The starting design was a 114-residue nanobody directed at bacterial acyl carrier protein.

Target sequence: MDRNEIFEKVKKVFVEEFELDGNQIKKESHIFEELGLDSLDSVDLIVALEKEFNFKIDRAKDGPVITQIRTIEDILNYIESKKQSL

Starting nanobody: QVQLQESGGGLVQAGGSLRLSCAASGSSLSNYAMGWYRQAPGKQREFVAISGRRVIEYAGSVKGRFTISRDNAKNTVYLQMNSLEPEDTAVYYCNVWEGFEEYWGQGTQVTVSA

Predicted complex (target, then binder):
Amino acid sequence: MDRNEIFEKVKKVFVEEFELDGNQIKKESHIFEELGLDSLDSVDLIVALEKEFNFKIDRAKDGPVITQIRTIEDILNYIESKKQSL
Amino acid sequence: QVQLQESGGGLVQAGGSLRLSCAASGSSLSNYAMGWYRQAPGKQREFVAISGRRVIEYAGSVKGRFTISRDNAKNTVYLQMNSLEPEDTAVYYCNVWEGFEEYWGQGTQVTVSA
């Protein structure tokens, strides 16, 4: 799965789960400050990504990387790292 | 910075029930995802339950016995623990998520005797 496919699937998650406008979602978009998610949405987002990409997040192992996620591109990087491990 | 205080732990006989509380100060819990984890002696900390805006998930070992809930008016999250077993003995920690960062309470001891 290439990066453009990952981006389109991530965009789909944001549009469907949080009712965002797909045209406003760019790789550099900040998840909280620009896309309007809040800290209550964080778990819903992670669960939706796990379902879309069919993997399970291991917070004990991946916690430091996850806590640094700020942008859509950070999500793409994380998913790429997990797909290489799968 | 949010501050968390767990309470409600104690000693209970197998088959019994406890309700843990986690009170927050410094921020409203209505804006935070919340969870419970536990750590038994000599083991790694393990996931118990989590509650987001629409998502509620449990560890398989506690599903059907434990229920996470929240009372935003009291700025408190709860863990109702029923049908307790000795293997549930652990220190229970609540946490909150600010963005993707986690903040933890100090923990409350639950001991389940045979």

Residues are numbered sequentially along each chain, not by an antibody scheme. The nanobody sat across the target's helix running from Ser39 to Glu50. CDR1 hydrogen-bonded to its beginning, CDR2 met acidic residues in and around it, and CDR3 lay against an adjoining nonpolar surface. All structures and effects described here were computed, and remain plausible but untested predictions.

## Design 1: p.Arg53Leu

Arg53, in CDR2, formed salt bridges with target Asp38 and Asp41, packed against Leu40, and hydrogen-bonded through its backbone to Leu40 and Asp44. Predicted affinity decreased sharply. No reliable pose emerged, probably because leucine could not pair with the aspartates.

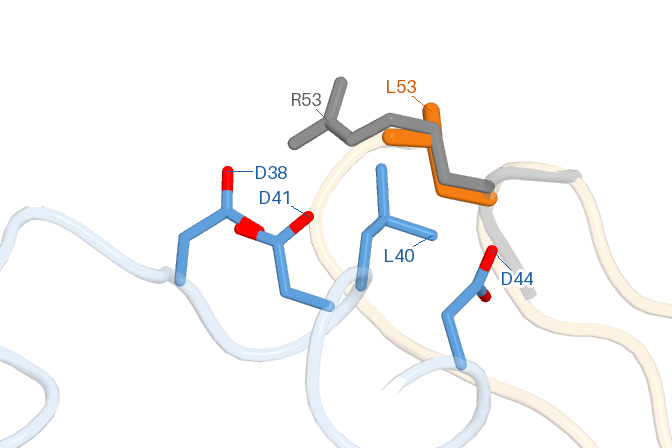
The site of p.Arg53Leu, with the old side chain gray, the new one orange, and target Asp38, Leu40, Asp41 and Asp44 blue. These views use one predicted model apiece and draw its polar contacts as dashes; the text follows the consensus of the predictions, so the two can differ.

## Design 2: p.Glu101Asn

Glu101, in CDR3, only grazed target Thr67. Predicted affinity was essentially unchanged. Asparagine made the same glancing contact, suggesting that the charge mattered little, although binder Ala33 and Val55 lost contacts with target Ser39 and Val43, respectively.

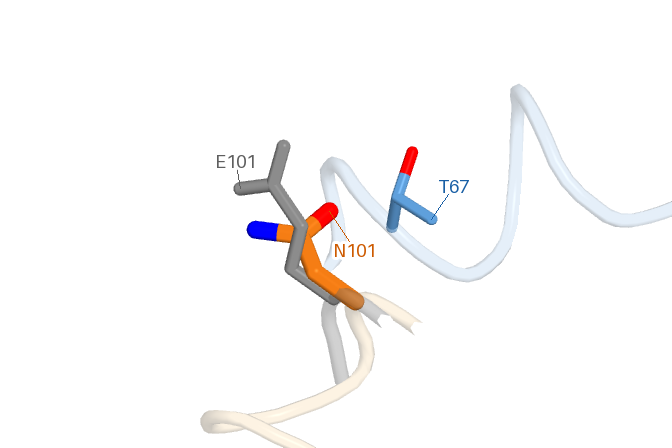
The site of p.Glu101Asn beside target Thr67.

## Design 3: p.Arg53Met

This mutation replaced the arginine that bridged target Asp38 and Asp41 and lay against Leu40. The modelled interaction became much weaker, and the binder could not be placed with confidence. Methionine is long and flexible but neutral, so reach alone apparently could not substitute for charge.

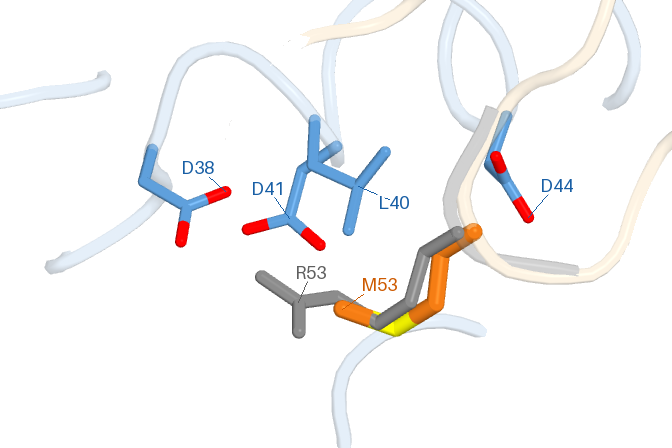
The site of p.Arg53Met with target Asp38, Leu40, Asp41 and Asp44.

## Design 4: p.Gly52Met

Gly52, in CDR2, lightly brushed target Leu40, Val43 and Asp44. The mutation was predicted to be very harmful. No dependable pose was found. A side chain may have had no room so near the helix, or the loop may have needed glycine's backbone freedom.

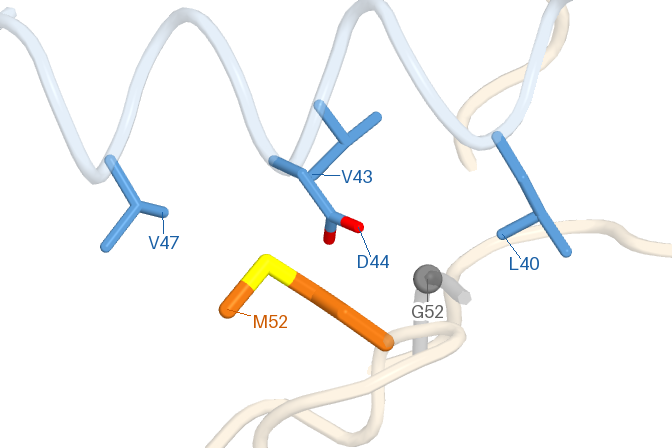
The site of p.Gly52Met with target Leu40, Val43, Asp44 and Val47.

## Design 5: p.Tyr32Arg

Tyr32, in CDR1, made marginal contact with target Ser39 and Leu40. Predicted affinity increased, and this design became the incumbent. Arginine touched the same residues just as lightly, so the contacts did not explain the gain. Longer-range attraction to the acidic target was one possibility.

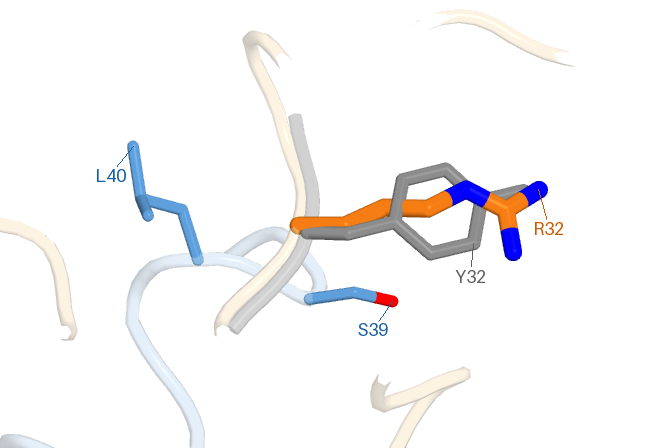
The site of p.Tyr32Arg beside target Ser39 and Leu40.

## Design 6: p.Asn31Ile + p.Gly99Ala

Asn31, in CDR1, shared a backbone hydrogen bond with target Leu40, while the backbone of Gly99, in CDR3, bonded to target Ser39 and Ser42. Predicted affinity was far lower. Ile31 only skimmed Leu40, Ala99 found no stable partner, and the binder shifted from target Ser39 and Val43 toward Arg59 and Ala60. Losing backbone bonds probably loosened its hold on the helix, but neither mutation could be blamed individually.

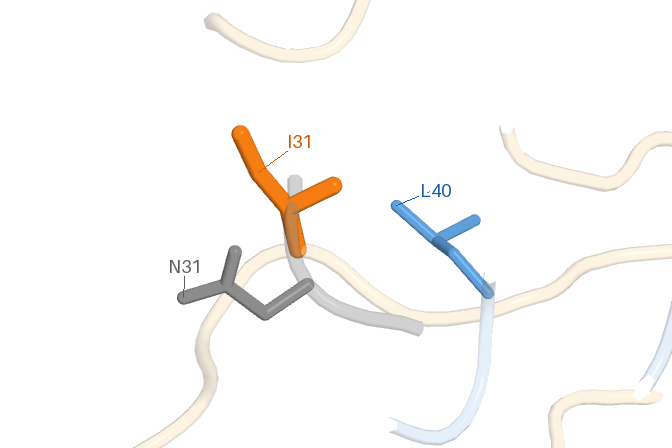
The site of p.Asn31Ile beside target Leu40, with the old binder laid onto the new pose.

## Design 7: p.Phe100Leu

Phe100, in CDR3, nestled among target Ile31, Phe32, Ser42, Leu45, Ile46, Ile66 and Ile69, and its backbone bonded to Arg59. The modelled interaction weakened. Leucine packed only against target Phe32 and Arg70, and CDR1 lost its bonds to the target's backbone. The smaller, branched side chain apparently could not fill this hydrophobic pocket as the ring had.

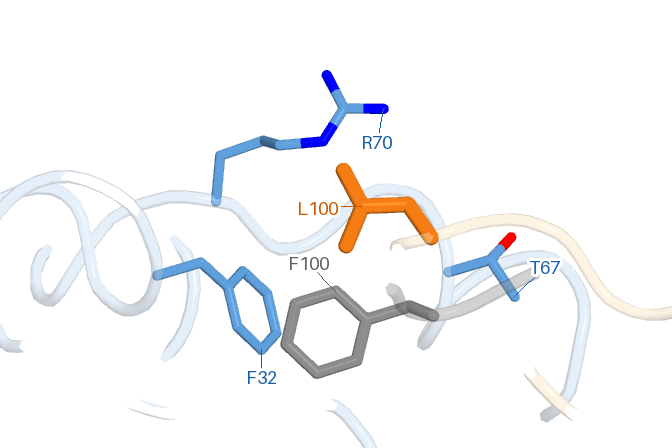
The site of p.Phe100Leu with target Phe32, Thr67 and Arg70, the old binder laid onto the new pose.

## Design 8: p.Asn31Thr

Asn31 held target Leu40 backbone to backbone. The exchange was predicted to be harmless but brought no advantage. Threonine kept the bond, which does not involve the side chain, and binder Arg54 regained a salt bridge to target Glu17 seen in the starting design.

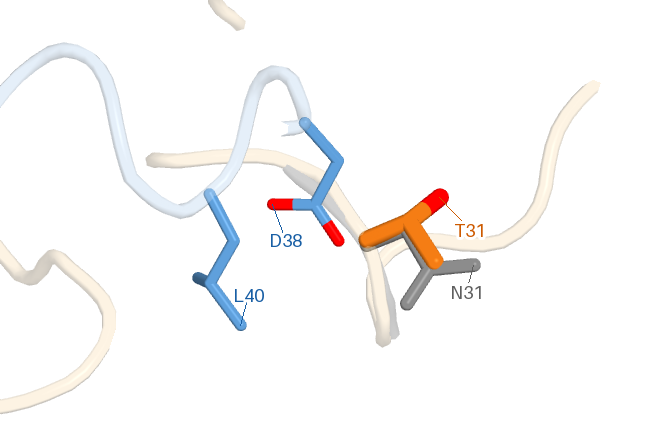
The site of p.Asn31Thr beside target Asp38 and Leu40.

## Design 9: p.Arg53Thr + p.Arg54Lys

Arg53 paired with target Asp38 and Asp41. Its neighbor Arg54 hydrogen-bonded to the backbone of target Glu17 and, through its own backbone, to Asp44. Predicted affinity decreased steeply, and no credible pose remained. Given the earlier replacements, losing Arg53 was probably sufficient, leaving the effect of lysine unknown.

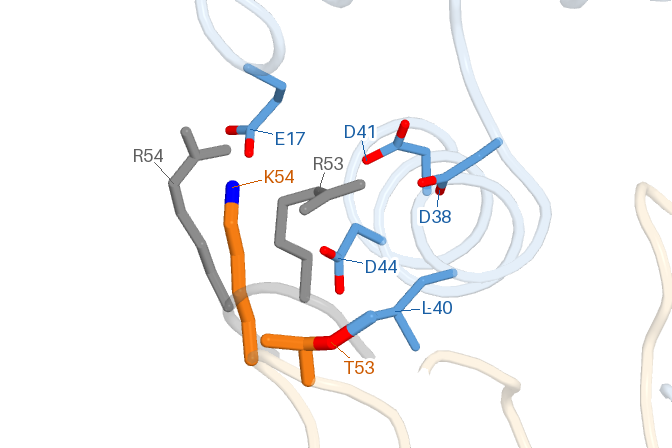
The sites of p.Arg53Thr + p.Arg54Lys with target Glu17, Asp38, Leu40, Asp41 and Asp44.

## Design 10: p.Glu102Gln

Glu102, in CDR3, packed against target Arg59 and formed a salt bridge with it. The mutation was predicted to be helpful and joined Arg32 in the new incumbent. Glutamine bonded to the backbone of Arg59, which lost its bond to binder Phe100 but gained a salt bridge with binder Glu57, despite the nearby target Glu50. Binder Tyr37 also reached target Ala60. The likely benefit was shedding a negative charge while Arg59 still had a partner.

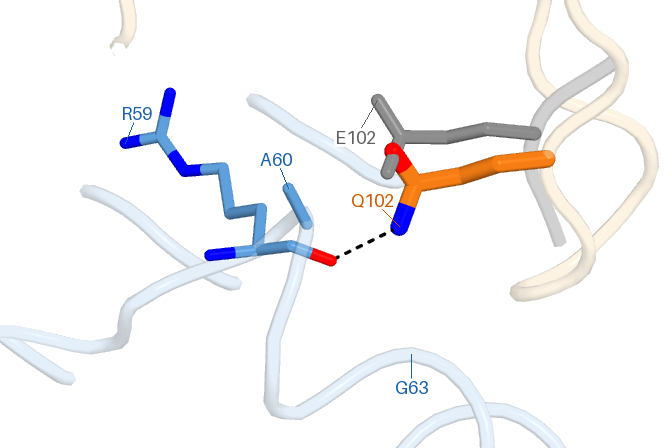
The site of p.Glu102Gln with target Arg59, Ala60 and Gly63.

## Design 11: p.Asn31Tyr

Asn31 still met target Leu40 through its main chain. With tyrosine, predicted affinity stayed about level. The hydrogen bond survived, suggesting room for a large side chain but little reward for it.

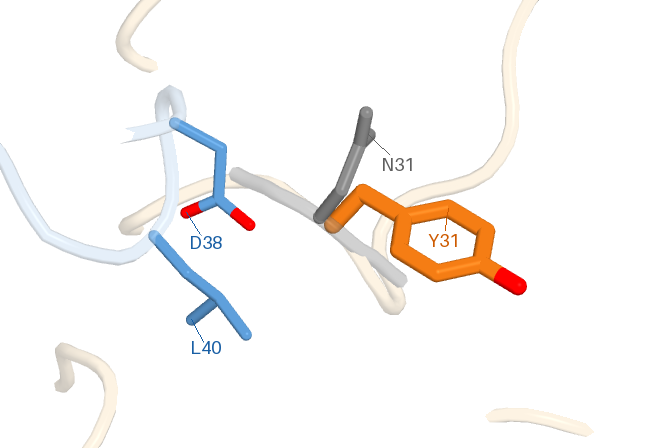
The site of p.Asn31Tyr beside target Asp38 and Leu40.

## Design 12: p.Phe100Gly

Phe100 occupied the pocket lined by target Phe32, Ser42, Leu45, Ile46, Ile66 and Ile69. Predicted affinity was lower than the incumbent's. Glycine made only backbone hydrogen bonds to target Thr67 and Gln68, while binder Ala33 and Trp97 lost target Val43. Removing the ring seemed to unsettle the surrounding interface too.

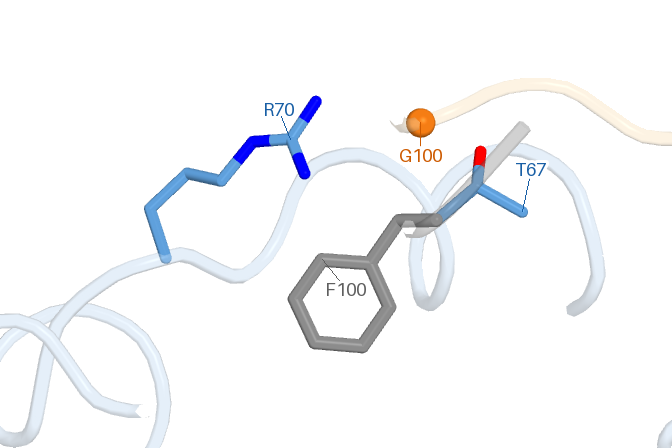
The site of p.Phe100Gly with target Thr67 and Arg70, the old binder laid onto the new pose.

## Design 13: p.Phe100Arg

Arginine replaced the ring that lay among the target's nonpolar side chains. This was predicted to be harmful. Arg100 rested against target Phe32 and the like-charged Arg70, and CDR1 again lost its bonds to the target's backbone. Like leucine and glycine, it failed to reproduce the ring's packing, and repulsion may have added to the cost.

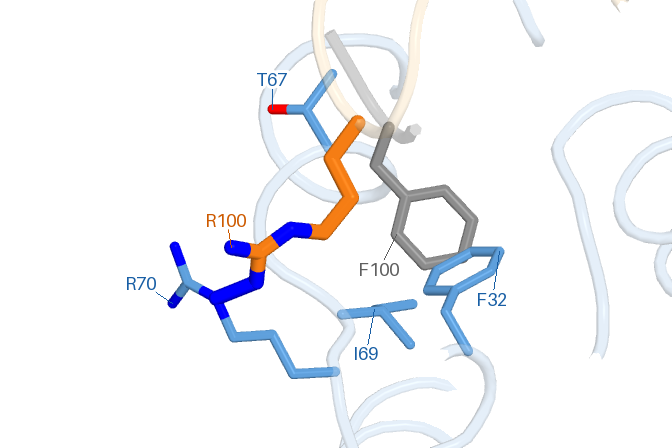
The site of p.Phe100Arg with target Phe32, Thr67, Ile69 and Arg70, the old binder laid onto the new pose.

## Design 14: p.Asn31Thr

Asn31, backbone-bonded to target Leu40, was changed to threonine again, now alongside Gln102. The modelled interaction was neither stronger nor weaker. The bond persisted, and binder Trp97 recovered a contact with target Ser42 that had lapsed in design 10.

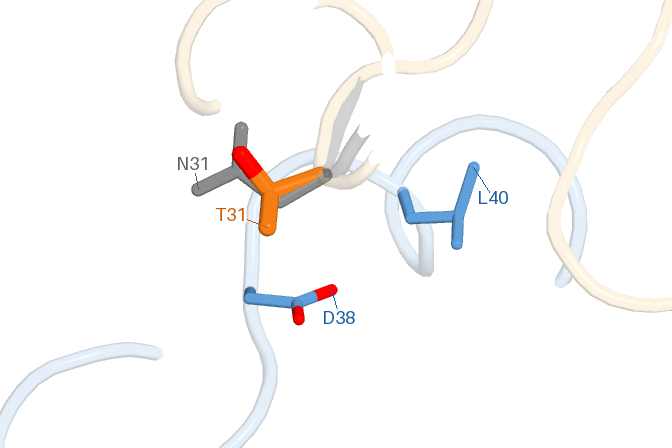
The site of p.Asn31Thr with target Asp38 and Leu40.

## Design 15: p.Ala33Val + p.Gly52Trp

Ala33, in CDR1, bonded to the backbone of target Ser39 and packed against Val43, while Gly52 brushed target Leu40 and Asp44. Predicted affinity was much lower, with no trustworthy pose. Both mutations added bulk near the helix. Tryptophan was the likelier culprit, given methionine's effect at position 52, but valine was not tested separately.

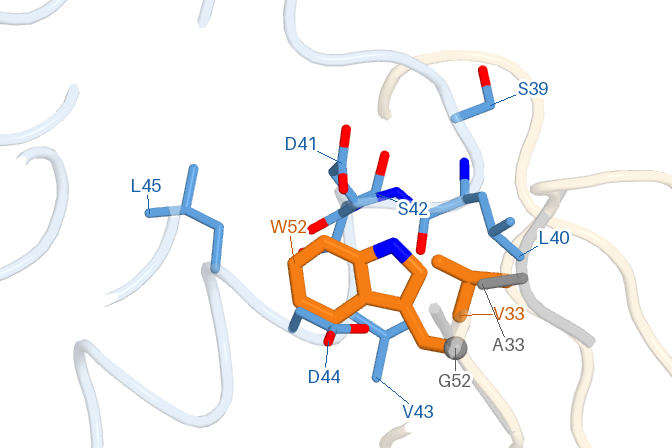
The sites of p.Ala33Val + p.Gly52Trp with target Ser39 through Leu45, the variant laid onto the earlier pose.

## Design 16: p.Val55Ile + p.Gly99Glu

Val55, in CDR2, packed against target Asp44 and Val47, with a backbone bond to Asp44. The backbone of Gly99 bonded to target Ser39 and Ser42. The modelled interaction grew stronger, and both mutations entered the incumbent. Ile55 retained the Asp44 contacts but not Val47. Glu99 kept the serine bonds, packed against target Phe32 and formed a salt bridge with Arg70, though it also approached Glu33. These additions may have helped, but neither mutation was isolated. Position 99 could evidently hold a side chain, so bulk there was an unlikely explanation for design 6.

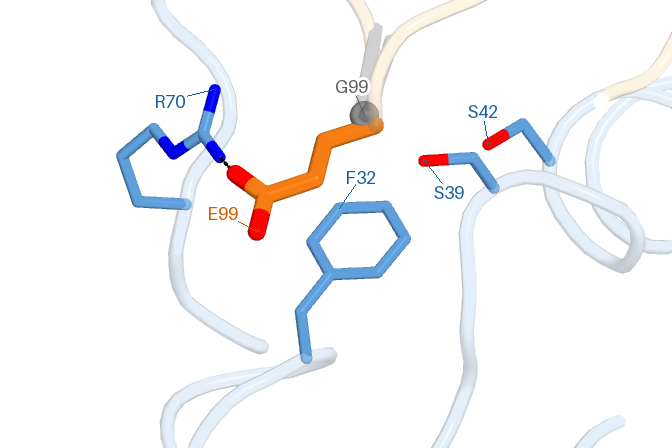
The site of p.Gly99Glu with target Phe32, Ser39, Ser42 and Arg70.

## Design 17: p.Ile50Ser

Ile50, in CDR2, packed against target Val43. Predicted affinity was higher with serine, which was carried forward. Ser50 only grazed target Val43 and Arg59, but binder Trp97 gained contact with target Ile66. The smaller residue may have let the neighboring surfaces settle together.

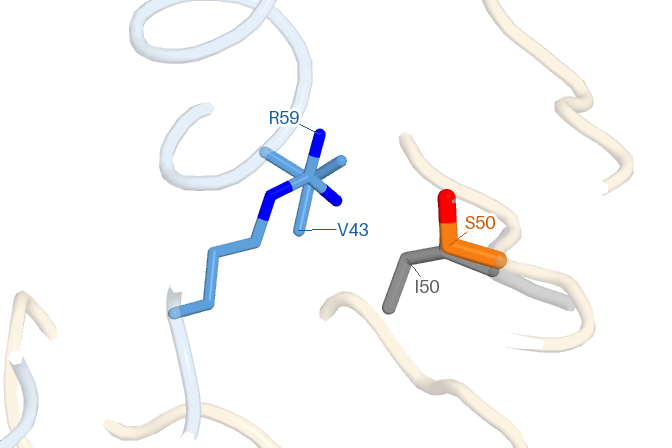
The site of p.Ile50Ser beside target Val43 and Arg59.

## The resulting design

Design 17 was the best overall, combining p.Tyr32Arg + p.Ile50Ser + p.Val55Ile + p.Gly99Glu + p.Glu102Gln. Its predicted affinity was far higher than the starting design's, and its interface was modelled with confidence. Ile55 again touched target Val47, whereas the salt bridge from Glu99 to target Arg70 was no longer evident.

Final nanobody: QVQLQESGGGLVQAGGSLRLSCAASGSSLSNRAMGWYRQAPGKQREFVASSGRRIIEYAGSVKGRFTISRDNAKNTVYLQMNSLEPEDTAVYYCNVWEEFEQYWGQGTQVTVSA

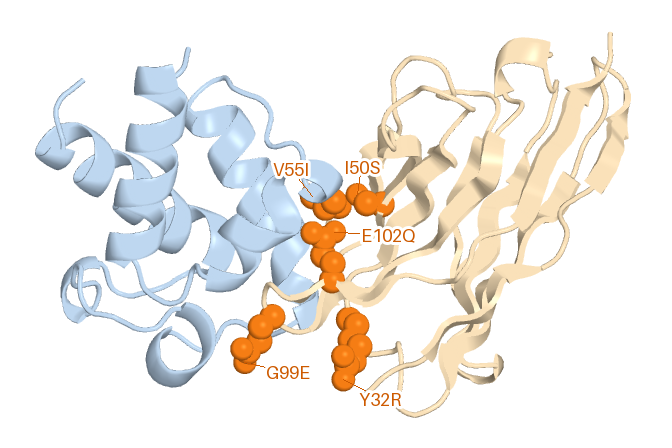
The final complex, with the target pale blue, the binder pale orange and side chains differing from the start as orange spheres.

The predictions favored a binder that addressed both the acidic and the nonpolar faces of this target. They called for arginine at binder position 53 to meet target Asp38 and Asp41, glycine at 52 beside the helix, and phenylalanine at 100 to fill the hydrophobic pocket. Binder Trp97, never varied, packed alongside. Backbone bonds from binder positions 31, 33 and 99 to target Leu40, Ser39 and Ser42 accompanied every incumbent.

Around this core, the predictions preferred binder Arg32, a small Ser50, a neutral Gln102, and Ile55 together with Glu99. Position 31 accepted threonine or tyrosine, and 101 accepted asparagine. The changes to avoid were neutralizing position 53, adding bulk at 52, and trading the ring at 100 for a smaller or positively charged side chain.